The target is Peptidoglycan binding-like domain-containing protein, from a Verrucomicrobiota bacterium.

Target sequence: MYGYDGLPPDQIIANVQYALQQLGYFSEAVDGVLGGVTRSAIEDYQVENNLPVTGAIDRPLLISLGFIR

Starting minibinder sequence: PPELVRIEVRAPPDPSRESVSLFRAEGRLFEVVIRRALPPPGFTREDLSPGVRARLEGGTFILDVPVESLEPEHAVLRFLARGRFYRARLRRLQ

Predicted starting complex, target first:
């Protein structure tokens, strides 16, 4: 997982879950856990936004979601 | 006129769970994962994948998909079935 802003891993995961939820990719509770539903939502986003399809919170994902430059 | 491929995927009894299947088409092996999702903000019919026909019958998703949609290594198709929004993620395995 790519880290940013000195945040702990669970906060980074929660931030990604919240962003995906607002975009319609994730409908479960934002819980800061990188589980199977979260990974599937990441993969759907990655495919639709022409990113490497990793199911992981990586640098291209965080740039695309606007969390880093 | 676009050539269509039929994909059939068993939906699990729990609607929060993904429907997953393997299928062969065009001499290749694919994985399909169907998830219920929320439509994007400002949803219109243009957010649905063109040429995709979809229904949910007897616990089975039945999709008719343009053959061109199977050309990329990865694709996501957006469709309605029984008034609910879904994504089908396709991945070419071979």
């Amino acid at each position: 997982m790519y880290g940013y802003d000195g945040l702990p891993p669970d906060q980074i995961i929660a931030n990604v879950q919240y962003a995906l939820q607002q975009l319609g990719y994730f409908s479960e509770a934002v819980d800061g856990v990188l589980g199977g539903v979260t990974r599937s939502a990441i993969e759907d986003y990655q495919v639709e936004n022409n990113l490497p399809v990793t199911g992981a919170i990586d640098r291209p994902l965080l740039i695309s979601l606007g969390f880093i430059r | 006129p676009p050539e269509l491929v039929r994909i059939e995927v068993r939906a699990p009894p729990d609607p929060s769970r993904e429907s997953v299947s393997l299928f062969r088409a065009e001499g290749r092996l694919f994985e399909v994962v169907i998830r219920r999702a929320l439509p994007p903000p400002g949803f219109t019919r243009e957010d649905l994948s063109p040429g995709v026909r979809a229904r949910l019958e007897g616990g089975t998703f039945i999709l008719d998909v343009p053959v061109e949609s199977l050309e990329p290594e990865h694709a996501v198709l957006r469709f309605l079935a029984r008034g609910r929004f879904y994504r089908a993620r396709l991945r070419r395995l071979q």

However plausible they look, all the structures and binding effects described here are computed predictions, not measurements.

Step 1 is E18D. Binder residue E18 sits in a loop and hydrogen bonds to the target's S40. Compared with the parent sequence, meaning the best design so far, E18D produces far looser predicted binding. The variant cannot be placed reliably on the target. Aspartate keeps the charge but is one methylene shorter, so reach may be what matters here.

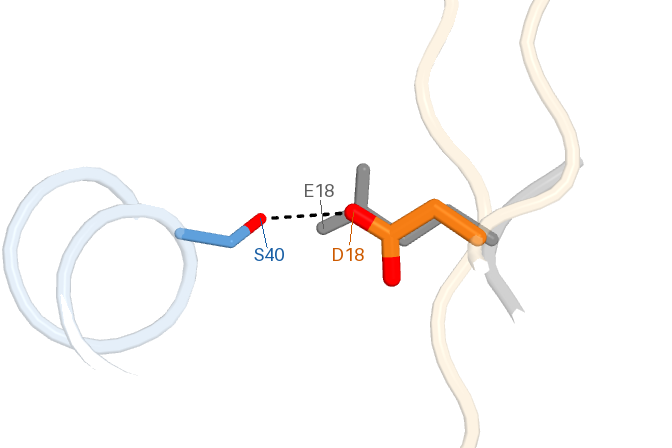
E18D beside target S40, with the old side chain in gray, the new one in orange and the target residue in blue. In every panel, a dashed line is a polar contact in that particular model; a bond that most other predictions lack is treated as absent in the text.

Step 2 is R35N, in the binder's third strand. R35 hydrogen bonds to the backbone of target Y25, lies against S40 and A41, and forms a salt bridge with D44. The binder carrying R35N is predicted to underperform the parent sequence by a wide margin. No trustworthy bound arrangement emerges. Asparagine can hydrogen bond, but it is neutral and probably too short to span these partners.

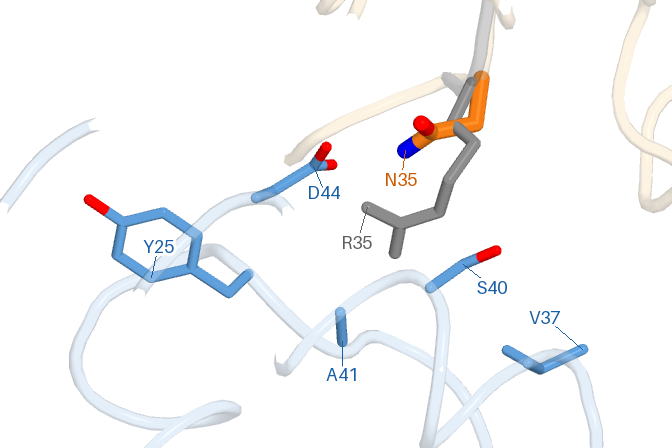
R35N laid onto the earlier design's pose, with target Y25, V37, S40, A41 and D44.

Step 3, R35W, replaces the same arginine, which links target Y25, S40, A41 and D44, with a large aromatic residue. Predicted binding goes down sharply, and the binder's position is again uncertain. Since neither a small polar group nor a bulky ring substitutes, the site likely needs arginine's combination of flexible length and positive charge.

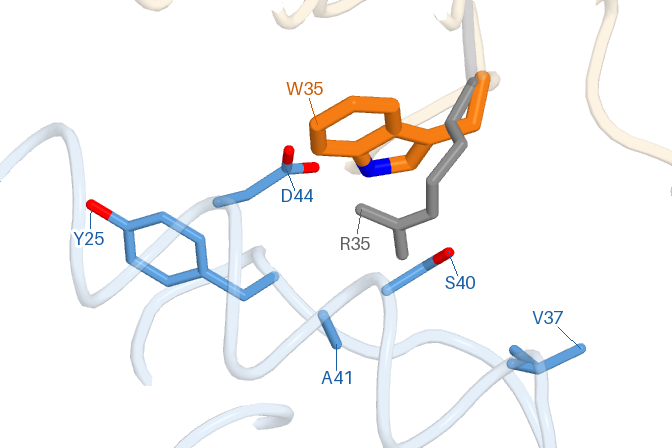
R35W laid onto the earlier design's pose, with target Y25, V37, S40, A41 and D44.

Step 4 is V76N, in the sixth strand, where the binder's valine rests against V47 and E48 of a target helix. The prediction flags a large drop in affinity, with no dependable structure for the complex. Asparagine is close to valine in size, but its amide is presumably a poor partner for nonpolar V47, and it is less suited to a strand.

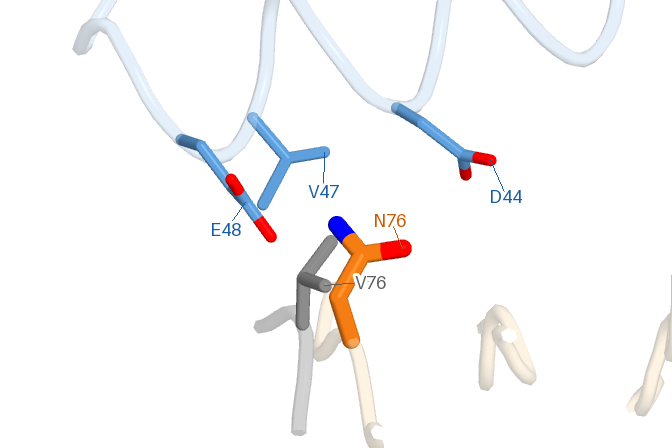
V76N with target D44, V47 and E48.

Step 5 is R89Y, in the binder's seventh strand. R89 hydrogen bonds to the backbone of target S40, leans on E43, and forms salt bridges with E43 and D44. On this prediction, R89Y would make binding much weaker. The variant finds no well-defined placement. Tyrosine offers bulk and a hydroxyl, but the acidic patch probably needs a positive partner.

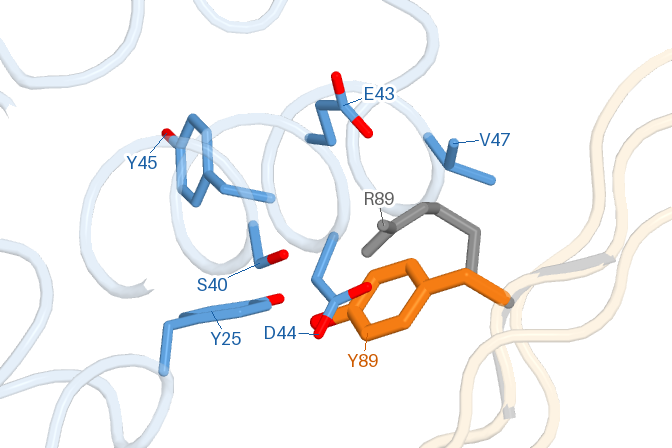
R89Y laid onto the earlier design's pose, with target Y25, S40, E43, D44, Y45 and V47.

Step 6, R89E, reverses the charge of that same binder residue, the partner of target S40, E43 and D44. Introducing R89E greatly lowers the modelled affinity and leaves the binding mode unresolved. Glutamate may be repelled by the target's carboxylates, although the tyrosine result suggests that losing arginine is costly enough. The starting design is still the parent sequence.

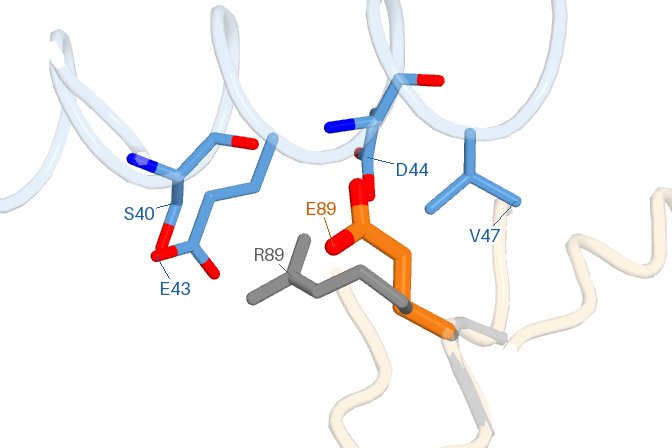
R89E laid onto the earlier design's pose, with target S40, E43, D44 and V47.

Step 7, V76M, returns to the binder valine that touches target V47 and E48. Compared with the parent sequence, V76M produces tighter predicted binding, and it is carried forward. Methionine keeps those contacts and also reaches target D44, while binder R87 stops resting against D44. A longer, flexible, nonpolar chain plausibly covers more of the helix surface without introducing a polar amide as asparagine does.

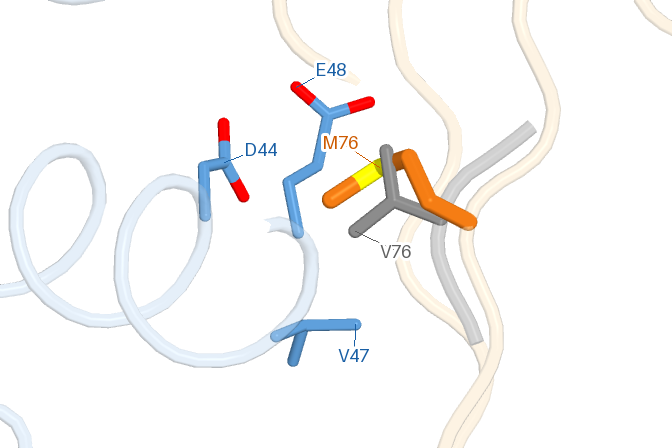
V76M with target D44, V47 and E48.

Step 8 is A81V, further along the binder's sixth strand, where alanine has no lasting contact with the target. The binder carrying A81V outperforms the parent sequence in predicted binding, so the parent becomes V76M/A81V. Valine makes no consistent contact either, so the interface does not explain the gain. One possibility is that this β-branched residue steadies the strand that carries binder H74, M76 and R78.

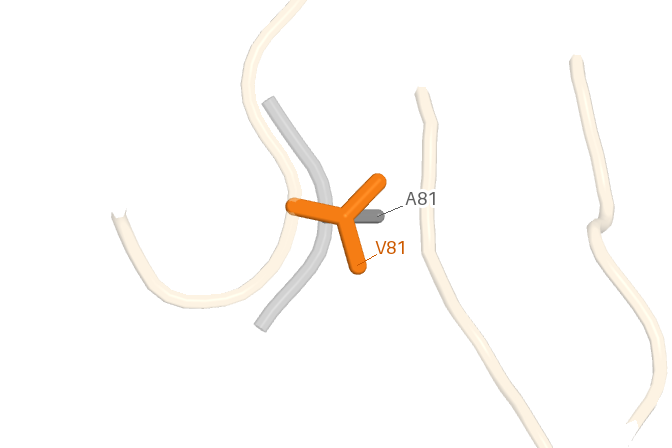
A81V, with no target residue close enough to be drawn.

Step 9 is P13R, at a binder loop position that does not engage the target. Predicted binding stays about where it is, and the mutation is not kept. The arginine finds no regular partner, which suggests that extra positive charge does little when it lies away from the target's acidic residues.

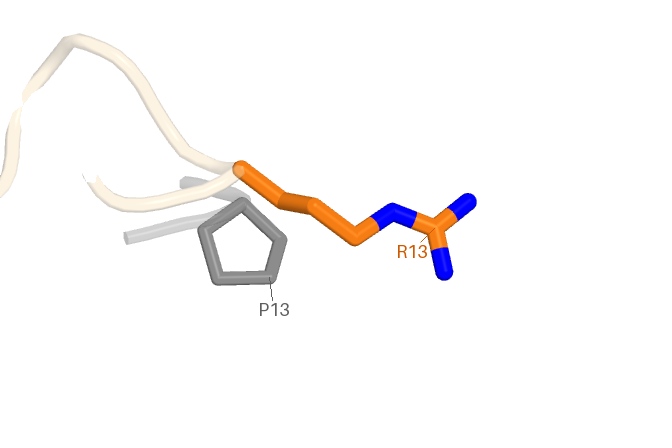
P13R, with no target residue near enough to show.

Step 10, M76Y, changes the binder methionine that lies across target D44, V47 and E48. The computed affinity registers a steep fall, so methionine stays. The tyrosine variant has no reliable placement, and its rigid ring may be too bulky for the space between strand and helix. Taken together, the residues tried here point to a need for a nonpolar side chain of moderate bulk.

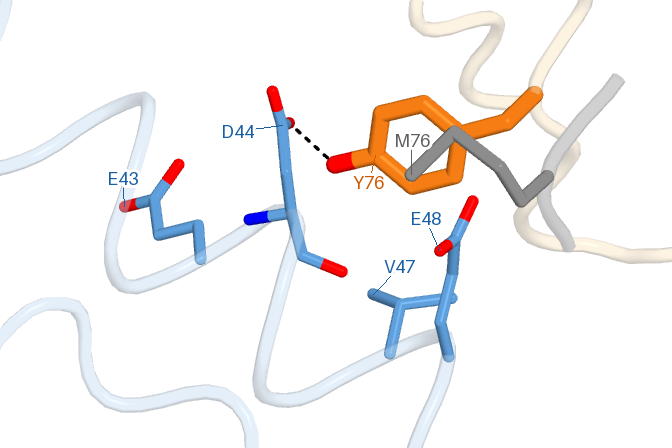
M76Y with target E43, D44, V47 and E48.

Step 11 applies R89Y to the V76M/A81V parent sequence. Here binder R89 touches target V47 as well as S40, E43 and D44. On this prediction, the mutation would make binding far weaker, and it is discarded. As before, the complex is poorly defined. The gains made elsewhere apparently cannot compensate for the loss of this arginine and its salt bridges.

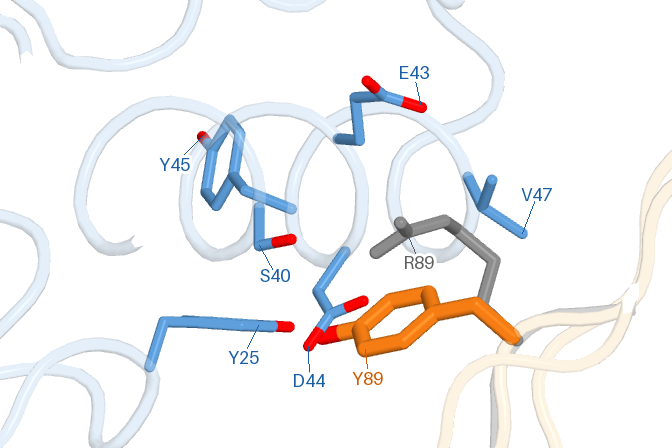
R89Y laid onto the earlier design's pose, among target Y25, S40, E43, D44, Y45 and V47.

Step 12 is R82E, a charge reversal at a binder loop residue with no persistent target contact. Introducing R82E leaves the expected affinity about the same, and the parent sequence keeps arginine. Glutamate also stays out of the interface. Compare R89E: the cost of the same substitution seems to depend on what the side chain faces, more than on the binder's net charge.

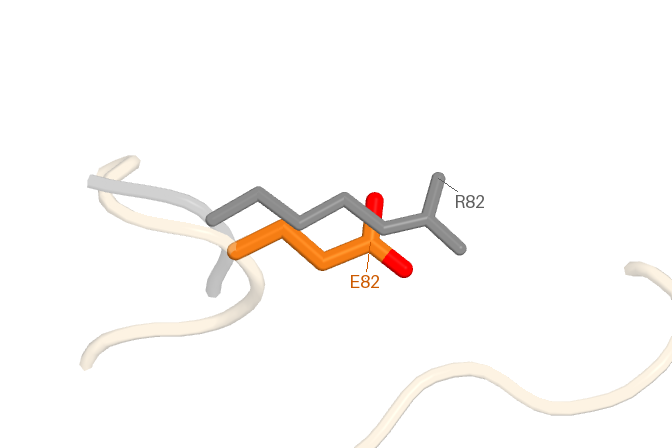
R82E, with no target residue close enough to be drawn.

Step 13 is R78K, in the binder's sixth strand, where R78 forms a salt bridge with target E48. Compared with the parent sequence, R78K produces roughly equivalent predicted binding and is not adopted. Lysine preserves the salt bridge and also lies against E48. A long, positively charged side chain seems sufficient here, with no special need for arginine's guanidinium group.

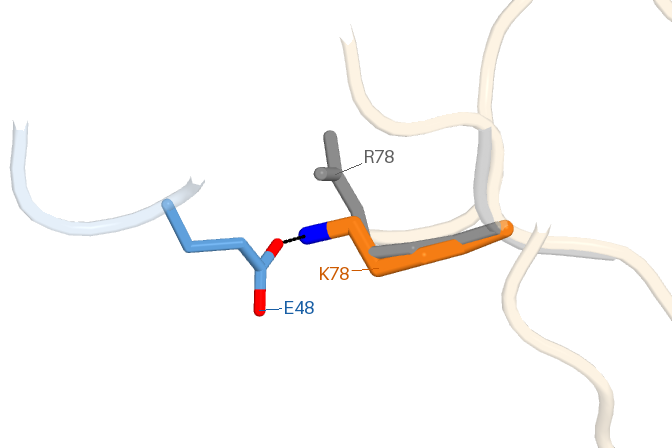
R78K with target E48.

Step 14 is R87N, in the binder's seventh strand. R87 hydrogen bonds to the backbone of target G24, rests on Y25 and forms a salt bridge with E48. The binder carrying R87N falls far short of the parent sequence in predicted binding, so R87 stays. No convincing complex is obtained. Asparagine lacks the charge to pair with E48 and probably the length to reach the target loop as well.

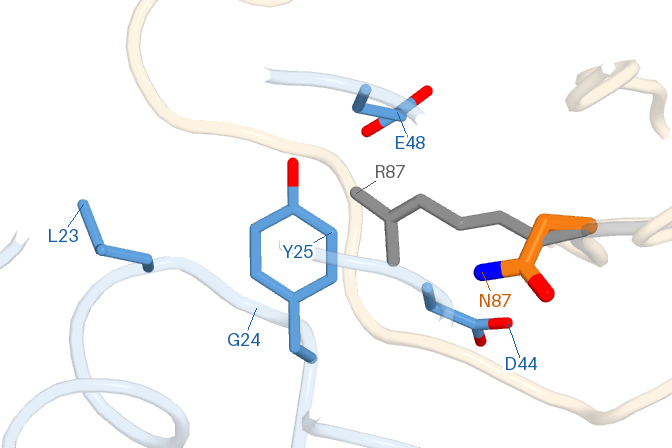
R87N laid onto the earlier design's pose, with target L23, G24, Y25, D44 and E48.

Step 15 is A37S, in a binder loop where alanine only grazes target G24. Predicted binding goes up, and A37S joins the parent sequence. Serine itself still just brushes G24, but binder L38 now settles against G24, and binder R87 against target E48. The benefit may therefore be indirect, with the small polar residue adjusting the loop so that other residues sit more closely.

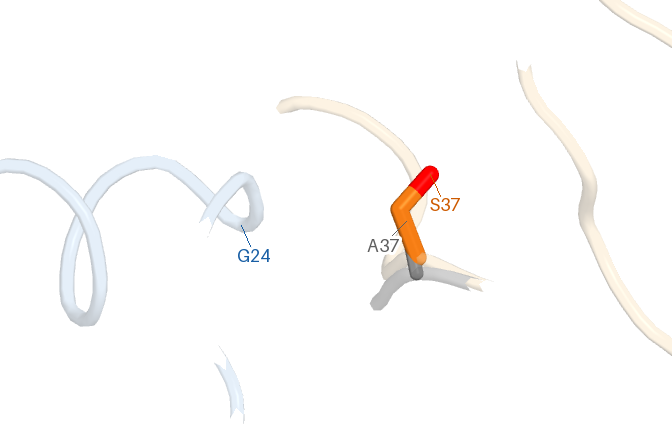
A37S with target G24.

Step 16 is H74S, in the binder's sixth strand, where the histidine lies against target V47 and V53. The prediction flags a large loss of affinity, and histidine is retained. Serine still touches V47 but loses V53, and a new salt bridge between binder R91 and target E43 does not make up the difference. The ring's breadth is likely needed to cover this nonpolar patch.

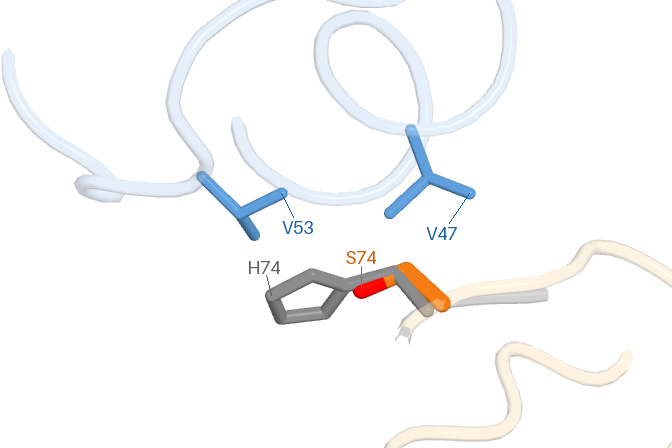
H74S with target V47 and V53.

Step 17 is E26R, at a binder loop residue with no sustained contact with the target. On this prediction, E26R would make binding little different, and it is not carried forward. Arginine picks up no stable contact. As at binder positions 13 and 82, a change of charge outside the interface appears to matter little.

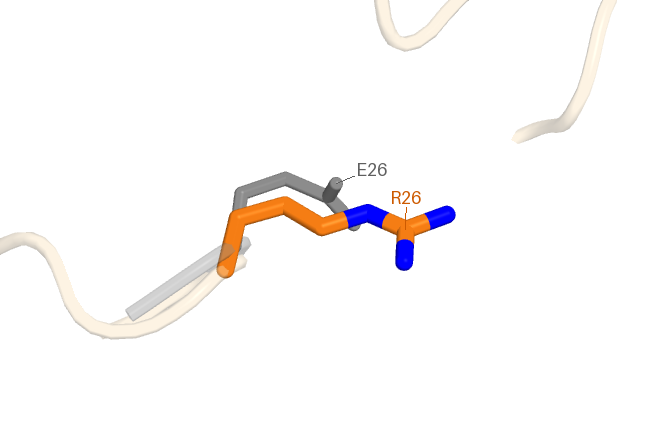
E26R, with no target residue near enough to show.

Step 18 applies R87N to the parent sequence that includes A37S. Binder R87 now lies against target Y25 and E48 and keeps its salt bridge with E48, though its hydrogen bond to G24 is no longer seen. Introducing R87N sharply lowers the predicted affinity, and the mutation is dropped. Once more the binder cannot be positioned with confidence. The penalty appears with or without the G24 hydrogen bond, which suggests that arginine's charge and packing matter in their own right.

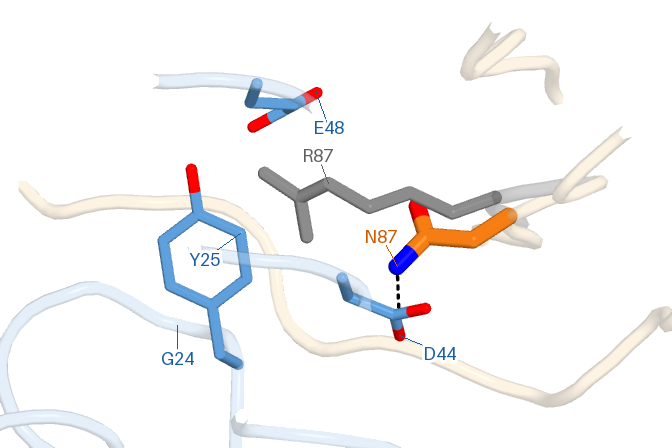
R87N with target G24, Y25, D44 and E48.

The best design overall is A37S/V76M/A81V. It is predicted to bind far better than the starting design, and its interface is modelled with confidence.

Final sequence: PPELVRIEVRAPPDPSRESVSLFRAEGRLFEVVIRRSLPPPGFTREDLSPGVRARLEGGTFILDVPVESLEPEHAMLRFLVRGRFYRARLRRLQ

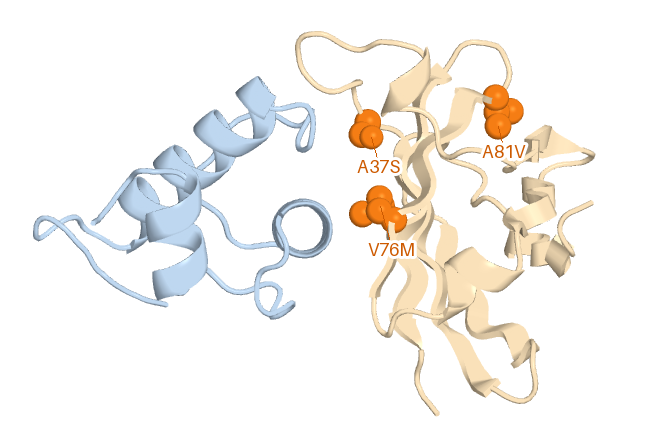
The whole final complex, with the target in pale blue, the binder in pale orange and the side chains of A37S/V76M/A81V as orange spheres.

For this target, the predictions favor a binder whose strands present long, positively charged side chains to the acidic helix face formed by E43, D44 and E48. Binder R35 pairs with target D44, R89 with E43 and D44, and R87 with E48. Each also touches neighboring target residues, and every replacement tried at these positions is heavily penalized, although lysine is untested there. Binder position 78, also facing E48, accepts arginine or lysine.

Beside the charges, the predictions favor covering target V47 and V53 with side chains of suitable shape: histidine's ring at binder position 74, and a nonpolar residue at 76, where methionine does best of those tried. In the binder's loops, they favor glutamate at 18 to reach target S40, and serine at 37, next to the backbone hydrogen bond between binder L38 and target G24. Valine at binder position 81 also helps, perhaps by supporting its strand.

The changes to avoid, on these predictions, are neutral or acidic replacements for the arginines at binder positions 35, 87 and 89, shorter side chains at 18 or 74, and a polar amide or bulky aromatic ring at 76. Altering the charge at loop positions 13, 26 or 82 brings no clear predicted benefit.